Side-chain swaps in a minibinder against an Alr4036 family FMN-binding protein

A cysteine on a target helix is the landmark of this site, surrounded by hydrophobic side chains from the third and fourth helices of a 93-residue minibinder. The target is a pyridoxamine 5'-phosphate oxidase Alr4036 family FMN-binding domain-containing protein from Pseudomonadota, possibly a single domain of it.

Target sequence: MLTDAVTNRSSPFRIPVFSCGSEDNIESRIVVLRKSDEQNNLVQFHSDIRSDKIKILEKNPNSSMLFYDKDEKIQVRLKVEAIINHNNDITKQSWEKTQHISRKCYLVDNGPGTESDIPTSGLKPELDNFDYTKEQSEEGYKNFTVIQCKIKSMEWLYLAAKGHRRARFDIDNSKDTWLVP

Starting binder: SHHHLDEDQIEQFKELFEKYGVYNEKLFEEFLALVNLYLSMSSHDDRVDFMLLAVEQVQNFFEKNPLDLSEEEKEEFLDEVLKVLFKVFFPGQ

A model of the two together, with the target as the first chain:
């Protein structure tokens, strides 16, 4: 199901909720599932190095993800350790596959969550047009990050009107124990 | 403003649909509802993430609602739609 969501834009599992935080500040947001690696128990999404979620994850990498498919009535809950990748082989490989319009989003001058006294384009002046070159697009790479979520546990829940089924996989303790509701 | 489409932005999208001969009131209202949904969900902190999500969902929308256009016309139309979409999420940019 997660592997299908990576290639299927219609899958509701493509847009999970990612939650991160510390003792007094926990935040949630929708992210886009970009990769699922069942062999290594990893899922990945993309982010901007300037984002507040990066600062949060640097302090506490323990996070959660929630996937919900209302049509199949399936909920998946992940406990993960989020690993930030920036300016490395992983980001380089992912950047090569990133659409041009998406790359442009990483050129925004003030970054996500940054306040400005003066309304601006957020793009550097020499890039303040839509049709810029590949070299100009590569300037956005400096802000591009890949968040690798190492799955520590997975809880699968099927929500049926006449009874729920669930299973949990505890990867951190080297246990593959199926829990049947 | 930043949480829903204004009249000028709606008109820019409508002009694109008309330019390519694909304007249909029901289709257009569904398209606007999709864009407004992801725009209203975004905050200043997460606007990049929601813009990227909106791009994927707009592409999916036109895959599920095929237009009577050649492949080249579809690519041009989508490119122009995505350009307006970018300006909606990042006004002044």
């Amino acid at each position: 199901m997660l592997t299908d969501a990576v290639t299927n834009r219609s899958s509701p599992f493509r847009i999970p909720v990612f939650s991160c935080g510390s003792e007094d500040n926990i935040e949630s947001r929708i992210v886009v599932l970009r990769k699922s690696d069942e062999q290594n128990n990893l899922v990945q999404f993309h982010s901007d190095i300037r984002s507040d979620k990066i600062k949060i994850l640097e302090k506490n990498p323990n996070s959660s993800m929630l996937f919900y498919d209302k049509d199949e009535k399936i909920q998946v809950r992940l406990k993960v350790e989020a690993i930030i990748n920036h300016n490395n082989d992983i980001t380089k490989q992912s950047w090569e596959k990133t659409q041009h319009i998406s790359r442009k989003c990483y050129l925004v001058d003030n970054g996500p969550g940054t306040e400005s006294d003066i309304p601006t384009s957020g793009l550097k002046p020499e890039l303040d047009n839509f049709d810029y070159t590949k070299e100009q697009s590569e300037e956005g790479y400096k802000n591009f990050t890949v968040i690798q979520c190492k799955i520590k546990s997975m809880e699968w829940l099927y929500l049926a009107a006449k009874g729920h089924r669930r299973a949990r996989f505890d990867i951190d303790n080297s246990k593959d124990t199926w829990l049947v509701p | 403003s930043h949480h829903h489409l204004d009249e000028d932005q709606i008109e820019q999208f409508k002009e694109l649909f008309e330019k390519y001969g694909v304007y249909n009131e029901k289709l257009f209202e569904e398209f606007l509802a999709l864009v407004n949904l992801y725009l209203s969900m975004s905050s200043h902190d997460d606007r990049v993430d929601f813009m990227l999500l909106a791009v994927e969902q707009v592409q999916n929308f036109f895959e599920k609602n095929p237009l009577d256009l050649s492949e080249e016309e579809k690519e041009e139309f989508l490119d122009e739609v995505l350009k307006v979409l970018f300006k909606v999420f990042f006004p002044g940019q």

All structures and changes in binding here are computer predictions rather than lab measurements. Each round alters the parent sequence, meaning the best design so far, and is compared with it.

Round 1 swaps binder Asn60 to Asp. On the third helix, the asparagine lies against target Arg9 and hydrogen-bonds to Ser10. The variant ranks about the same and is set aside. Aspartate keeps those contacts, while binder Lys83 loses its salt bridge to target Asp131.

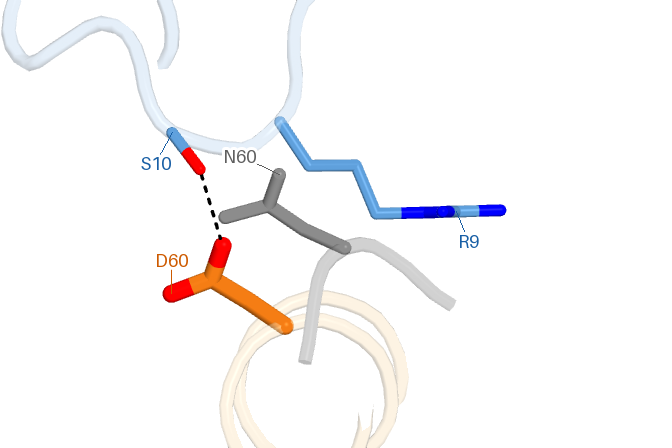
Asn60 to Asp beside target Arg9 and Ser10, with the old side chain gray, the new one orange and target residues blue. The close-ups each come from a single predicted structure, whose polar contacts are dashed; a bond that most other predictions lack is treated as absent in the text.

Round 2 changes Lys83 to Tyr on the fourth helix, where the lysine rests on target Phe130 and pairs with Asp131. Predicted binding holds level, and the parent sequence stays. Tyrosine finds no lasting partner, which suggests that the lysine's contacts are worth little.

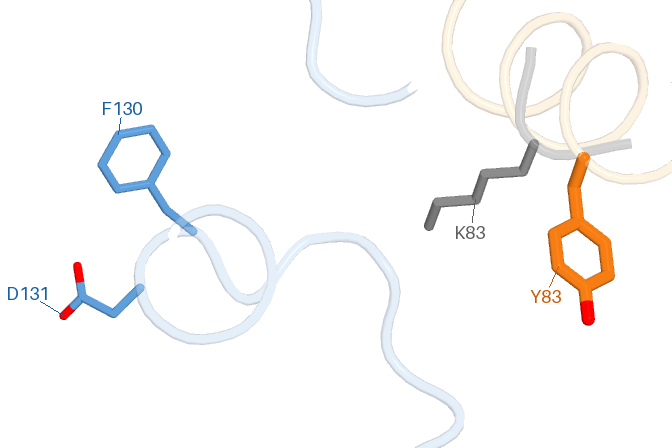
Lys83 to Tyr, with target Phe130 and Asp131.

Round 3 combines Phe50 to Tyr with Lys83 to Glu. The phenylalanine, on the third helix, touches target Ile30, and the lysine meets Phe130 and Asp131. The pair is predicted to boost binding, and both swaps carry forward. Tyr50 only grazes target Arg29 and Ile30, while Glu83 forms a salt bridge with target Lys104. That charge pairing may contribute, but neither swap is tested alone.

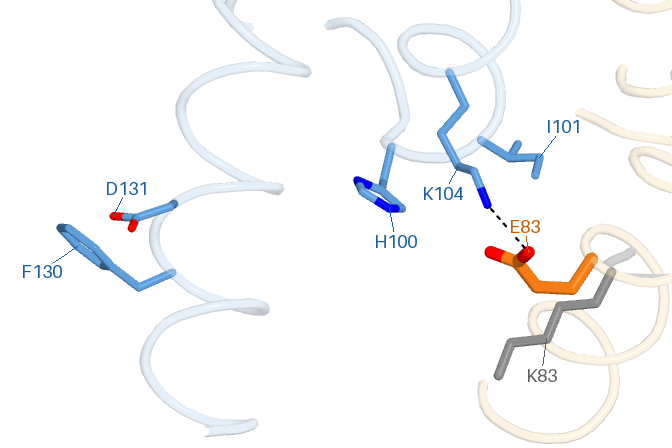
Lys83 to Glu, with target Ile101, Lys104, Phe130 and Asp131.

In round 4, Val48 to His replaces a third-helix side chain nestled against target Cys105 and Tyr106. This is expected to hurt, so valine stays. Histidine keeps those neighbors and reaches target Asp48, but binder Asp45 loses its hydrogen bond to the backbone of target Asp52. The larger, more polar ring probably fits poorly here.

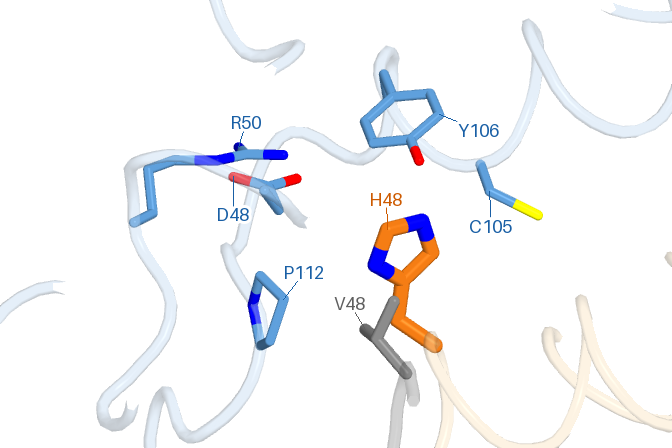
Val48 to His, with target Asp48, Cys105 and Tyr106.

Round 5 swaps Glu56 to Asp on the third helix. The glutamate forms salt bridges with target Arg9, Arg14 and Arg34 and touches Val32. The variant ranks better and becomes the parent sequence. Aspartate gives up Arg34 but keeps the other contacts, and now also lies against Arg9 and Arg14. A shorter acid seems to sit more snugly among these arginines.

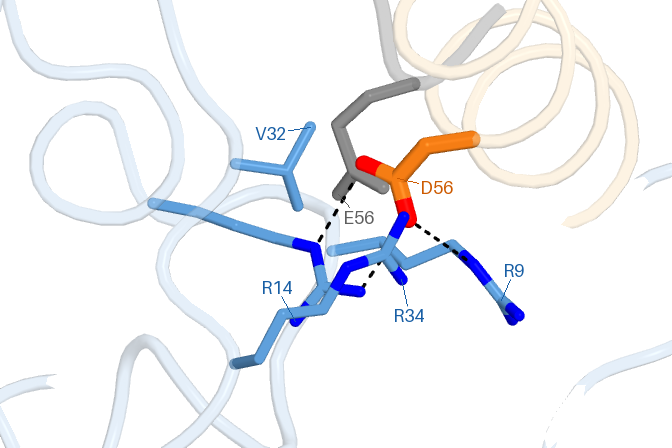
Glu56 to Asp, with target Arg9, Arg14, Val32 and Arg34.

Round 6 tries Gln59 to Glu, a turn further along, where the glutamine touches target Arg9 and hydrogen-bonds to Gln99. The ranking hardly moves, and the swap is dropped. Glutamate preserves those contacts and adds a salt bridge to Arg9, perhaps of little value because that arginine already has an acidic partner.

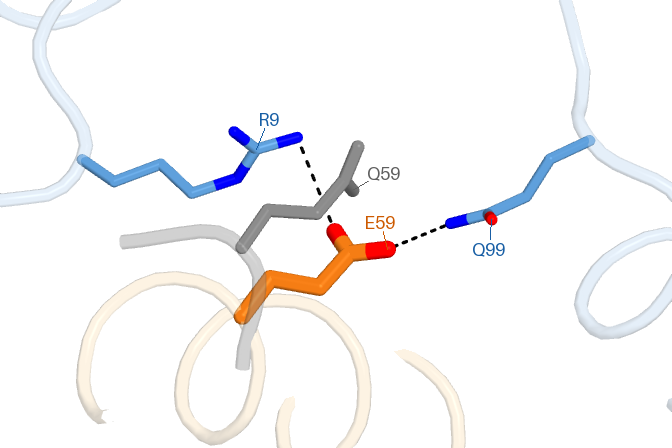
Gln59 to Glu, with target Arg9 and Gln99.

Round 7 changes Phe90 to Lys in the binder's tail, whose ring leans on target Cys105 and Val108. It is expected neither to help nor to hurt, so phenylalanine remains. Lysine just brushes target Val108 and Glu115, and the binder shifts. Its Asp46 gains salt bridges to target Arg29 and Lys53 and a hydrogen bond to Ser51, while its Val55 and Phe86 leave target Ile101. The gains and losses may cancel.

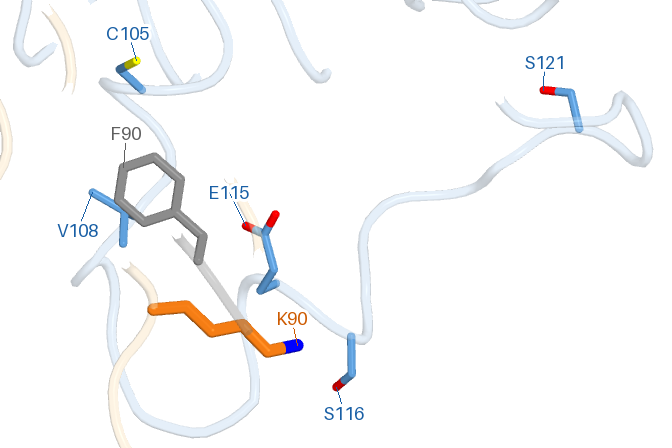
Phe90 to Lys, with target Cys105, Val108 and Glu115.

Round 8 swaps Asp56 to Met, replacing the acid that pairs with target Arg9 and Arg14 and touches Val32. The change is predicted to diminish binding and is not kept. Methionine lies against the same residues without the salt bridges, so charge appears to matter here as well as fit.

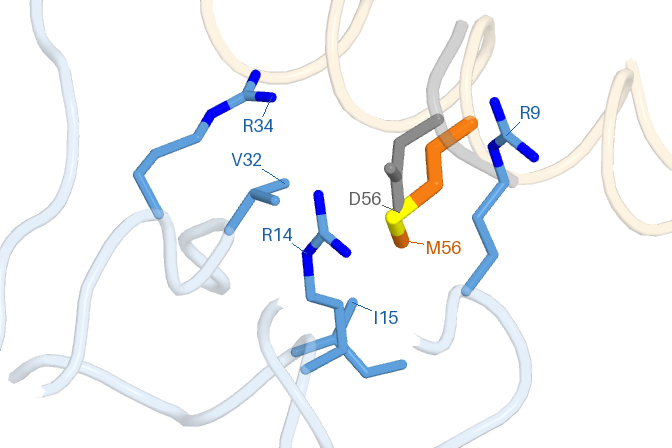
Asp56 to Met, with target Arg9, Arg14 and Val32.

In round 9, Phe90 to Ile again replaces the ring on target Cys105 and Val108. The result ranks alongside the parent sequence, which stands. Isoleucine moves to target Ser121, Gly122 and Leu123. Binder Asp49 gains a hydrogen bond to target Ser47 and binder Glu63 settles against target Arg9, while binder Val55 leaves target Ile101. The tail seems to have comparable alternative resting places.

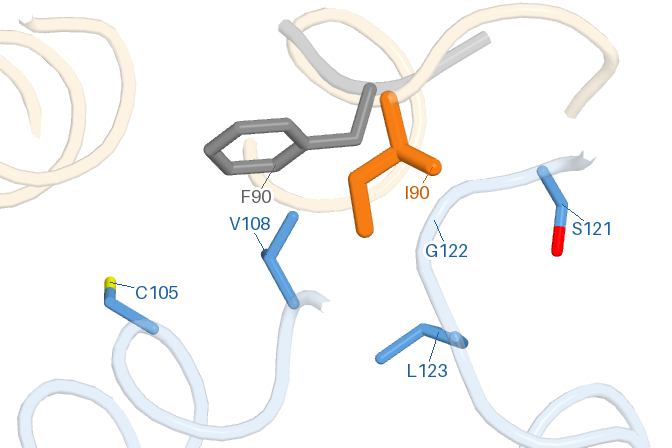
Phe90 to Ile, with target Cys105, Val108, Ser121, Gly122 and Leu123.

Round 10 changes the neighboring Pro91 to Gly. The proline shares a main-chain hydrogen bond with target Ser121. No real change in binding is predicted, and proline stays. Glycine holds no steady contact, so that bond looks dispensable.

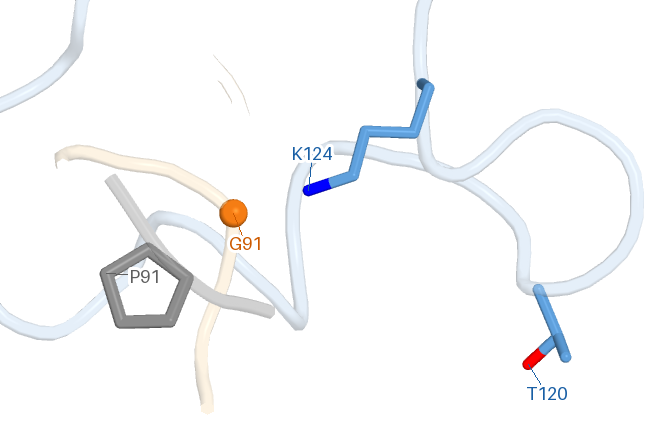
Pro91 to Gly, with target Thr120 and Lys124.

Round 11 pairs His44 to Arg with Asn60 to Asp. The histidine, in a loop, touches target Thr114 and hydrogen-bonds to its backbone; the asparagine does likewise with Ser10 and also touches Arg9. Together they rank about the same, and neither is kept. Arginine merely skims target Asn110, Pro112, Gly113, Thr114 and Ser116. Aspartate stays on Arg9 and bonds to the backbone and side chain of Ser10, apparently standing in for asparagine as in round 1.

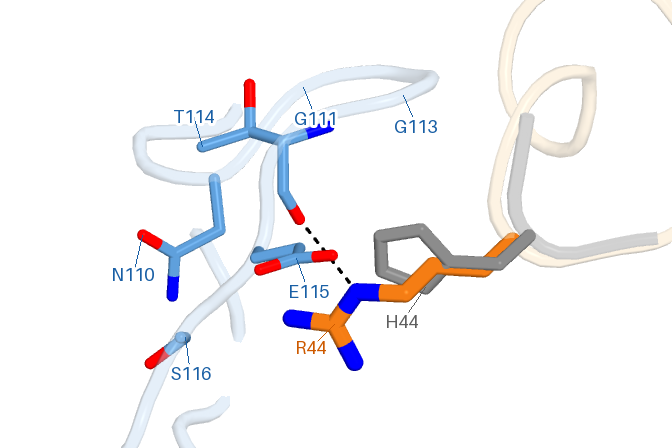
His44 to Arg, with target Asn110, Gly113, Thr114 and Ser116.

Round 12 swaps Gln57 to Phe on the third helix, where glutamine makes only glancing contact with target Arg9 and Ile15. The variant ranks worse and is discarded. The ring settles on Ile15, but hydrogen bonds vanish from binder Asp45 and Tyr50 to the target backbone at Asp52 and Ile30, and from binder Gln59 to target Gln99. Its bulk may nudge the helix out of place.

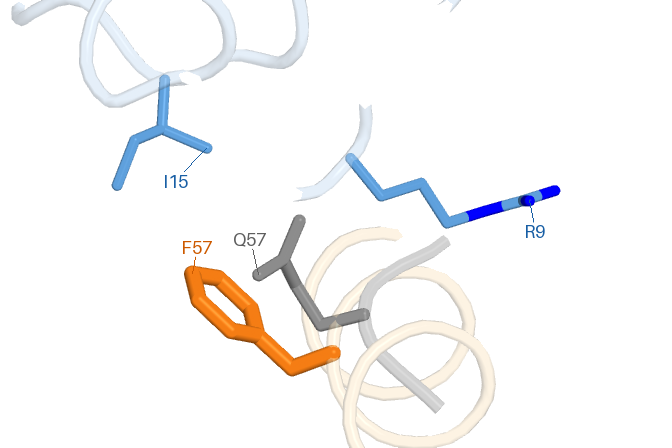
Gln57 to Phe, with target Arg9 and Ile15.

Round 13 tries Asp79 to Val at a fourth-helix position with no stable target contact. Predicted binding is essentially unchanged, and aspartate stays. Valine finds no partner either, consistent with a position outside the interface, although binder Asp45 loses its bond to the backbone of target Asp52.

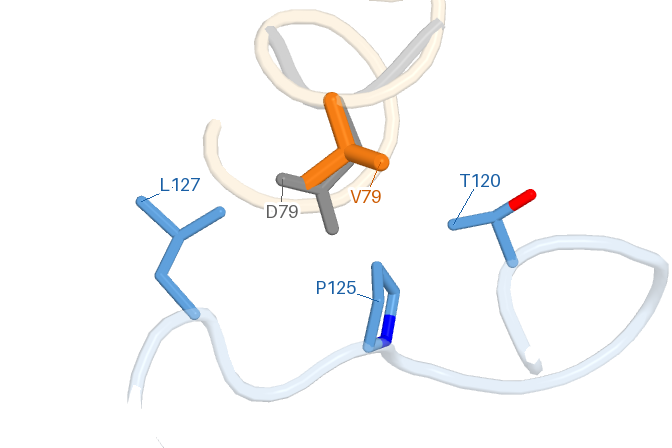
Asp79 to Val, with the old binder laid onto the new pose and target Thr120, Pro125 and Leu127 drawn.

Round 14 changes Lys64 to Gly on the third helix, where lysine scarcely reaches target Ser10. The two designs rank alike, so the parent sequence stands. Glycine makes no lasting contact, and there is probably little here to lose.

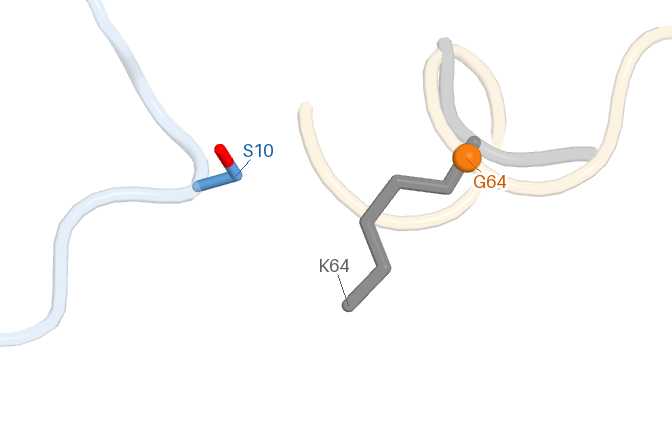
Lys64 to Gly, with target Ser10.

In round 15, Gln59 to His revisits the residue touching target Arg9 and bonded to Gln99. The swap is expected to be neutral and is left out. Histidine reproduces those contacts, suggesting that several polar side chains can serve.

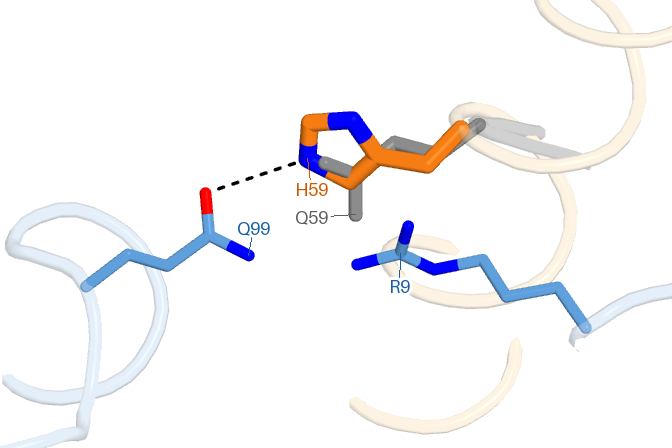
Gln59 to His, with target Arg9 and Gln99.

Round 16 swaps Met51 to Phe on the third helix, where methionine rests against target Cys105. This is expected to help, and it enters the parent sequence. The ring spans target Cys105 and Ile101, plausibly covering that hydrophobic surface more fully. The gain comes even though binder Leu52 loses target Tyr106 and binder Asp45 nears the like-charged target Glu27.

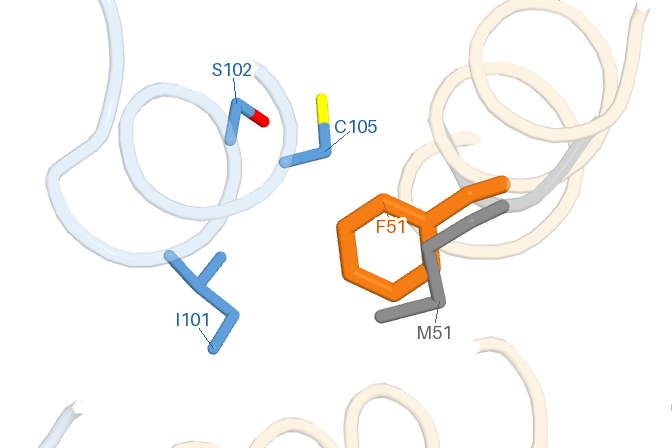
Met51 to Phe, with target Ile101, Ser102 and Cys105.

Round 17 changes Val55 to Asp, one turn along, where valine sits against target Ile101. Binding is predicted to diminish, so valine is retained. Aspartate hydrogen-bonds to target Ser102, but neither it nor binder Phe51 holds on to Ile101. Binder Asn60 also trades close packing with target Ser10 for a hydrogen bond. A charge beside this nonpolar patch likely costs more than the new bonds repay.

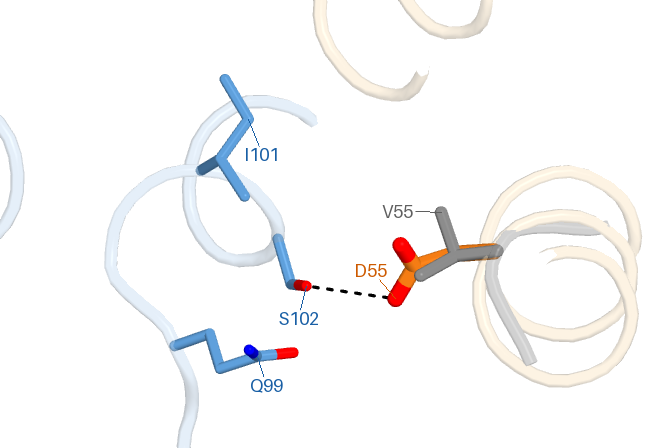
Val55 to Asp, with target Gln99, Ile101 and Ser102.

The best design carries Phe50 to Tyr, Met51 to Phe, Glu56 to Asp and Lys83 to Glu. It ranks far better than the start, and its interface is predicted with confidence.

Final binder: SHHHLDEDQIEQFKELFEKYGVYNEKLFEEFLALVNLYLSMSSHDDRVDYFLLAVDQVQNFFEKNPLDLSEEEKEEFLDEVLEVLFKVFFPGQ

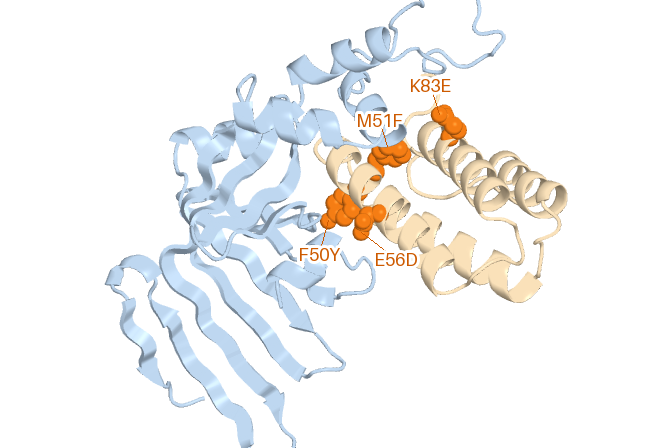
The final complex, with the target pale blue, the binder pale orange and side chains that differ from the start as orange spheres.

The predictions favor a binder that covers target Ile101 and Cys105 with hydrophobic side chains: valines at binder positions 48 and 55 and phenylalanine at 51. Binder Leu52, Leu82 and Phe86 share this patch, and Leu53 meets target Ile15, Ile30 and Val32, though none of these is varied. Against target Arg9 and Arg14, a short acid at position 56 is preferred to a longer acid or methionine. Binder Tyr50, which in the final model bonds to the backbone of target Ile30, and Glu83, paired with target Lys104, are favored as a pair.

Binder positions 59 and 60 accept the polar alternatives tried, and swaps at 44, 64, 79, 90 and 91 make little difference. The predictions argue against histidine at 48, an acid at 55, losing the charge at 56 and a bulky aromatic ring at 57, even where such a swap adds a contact.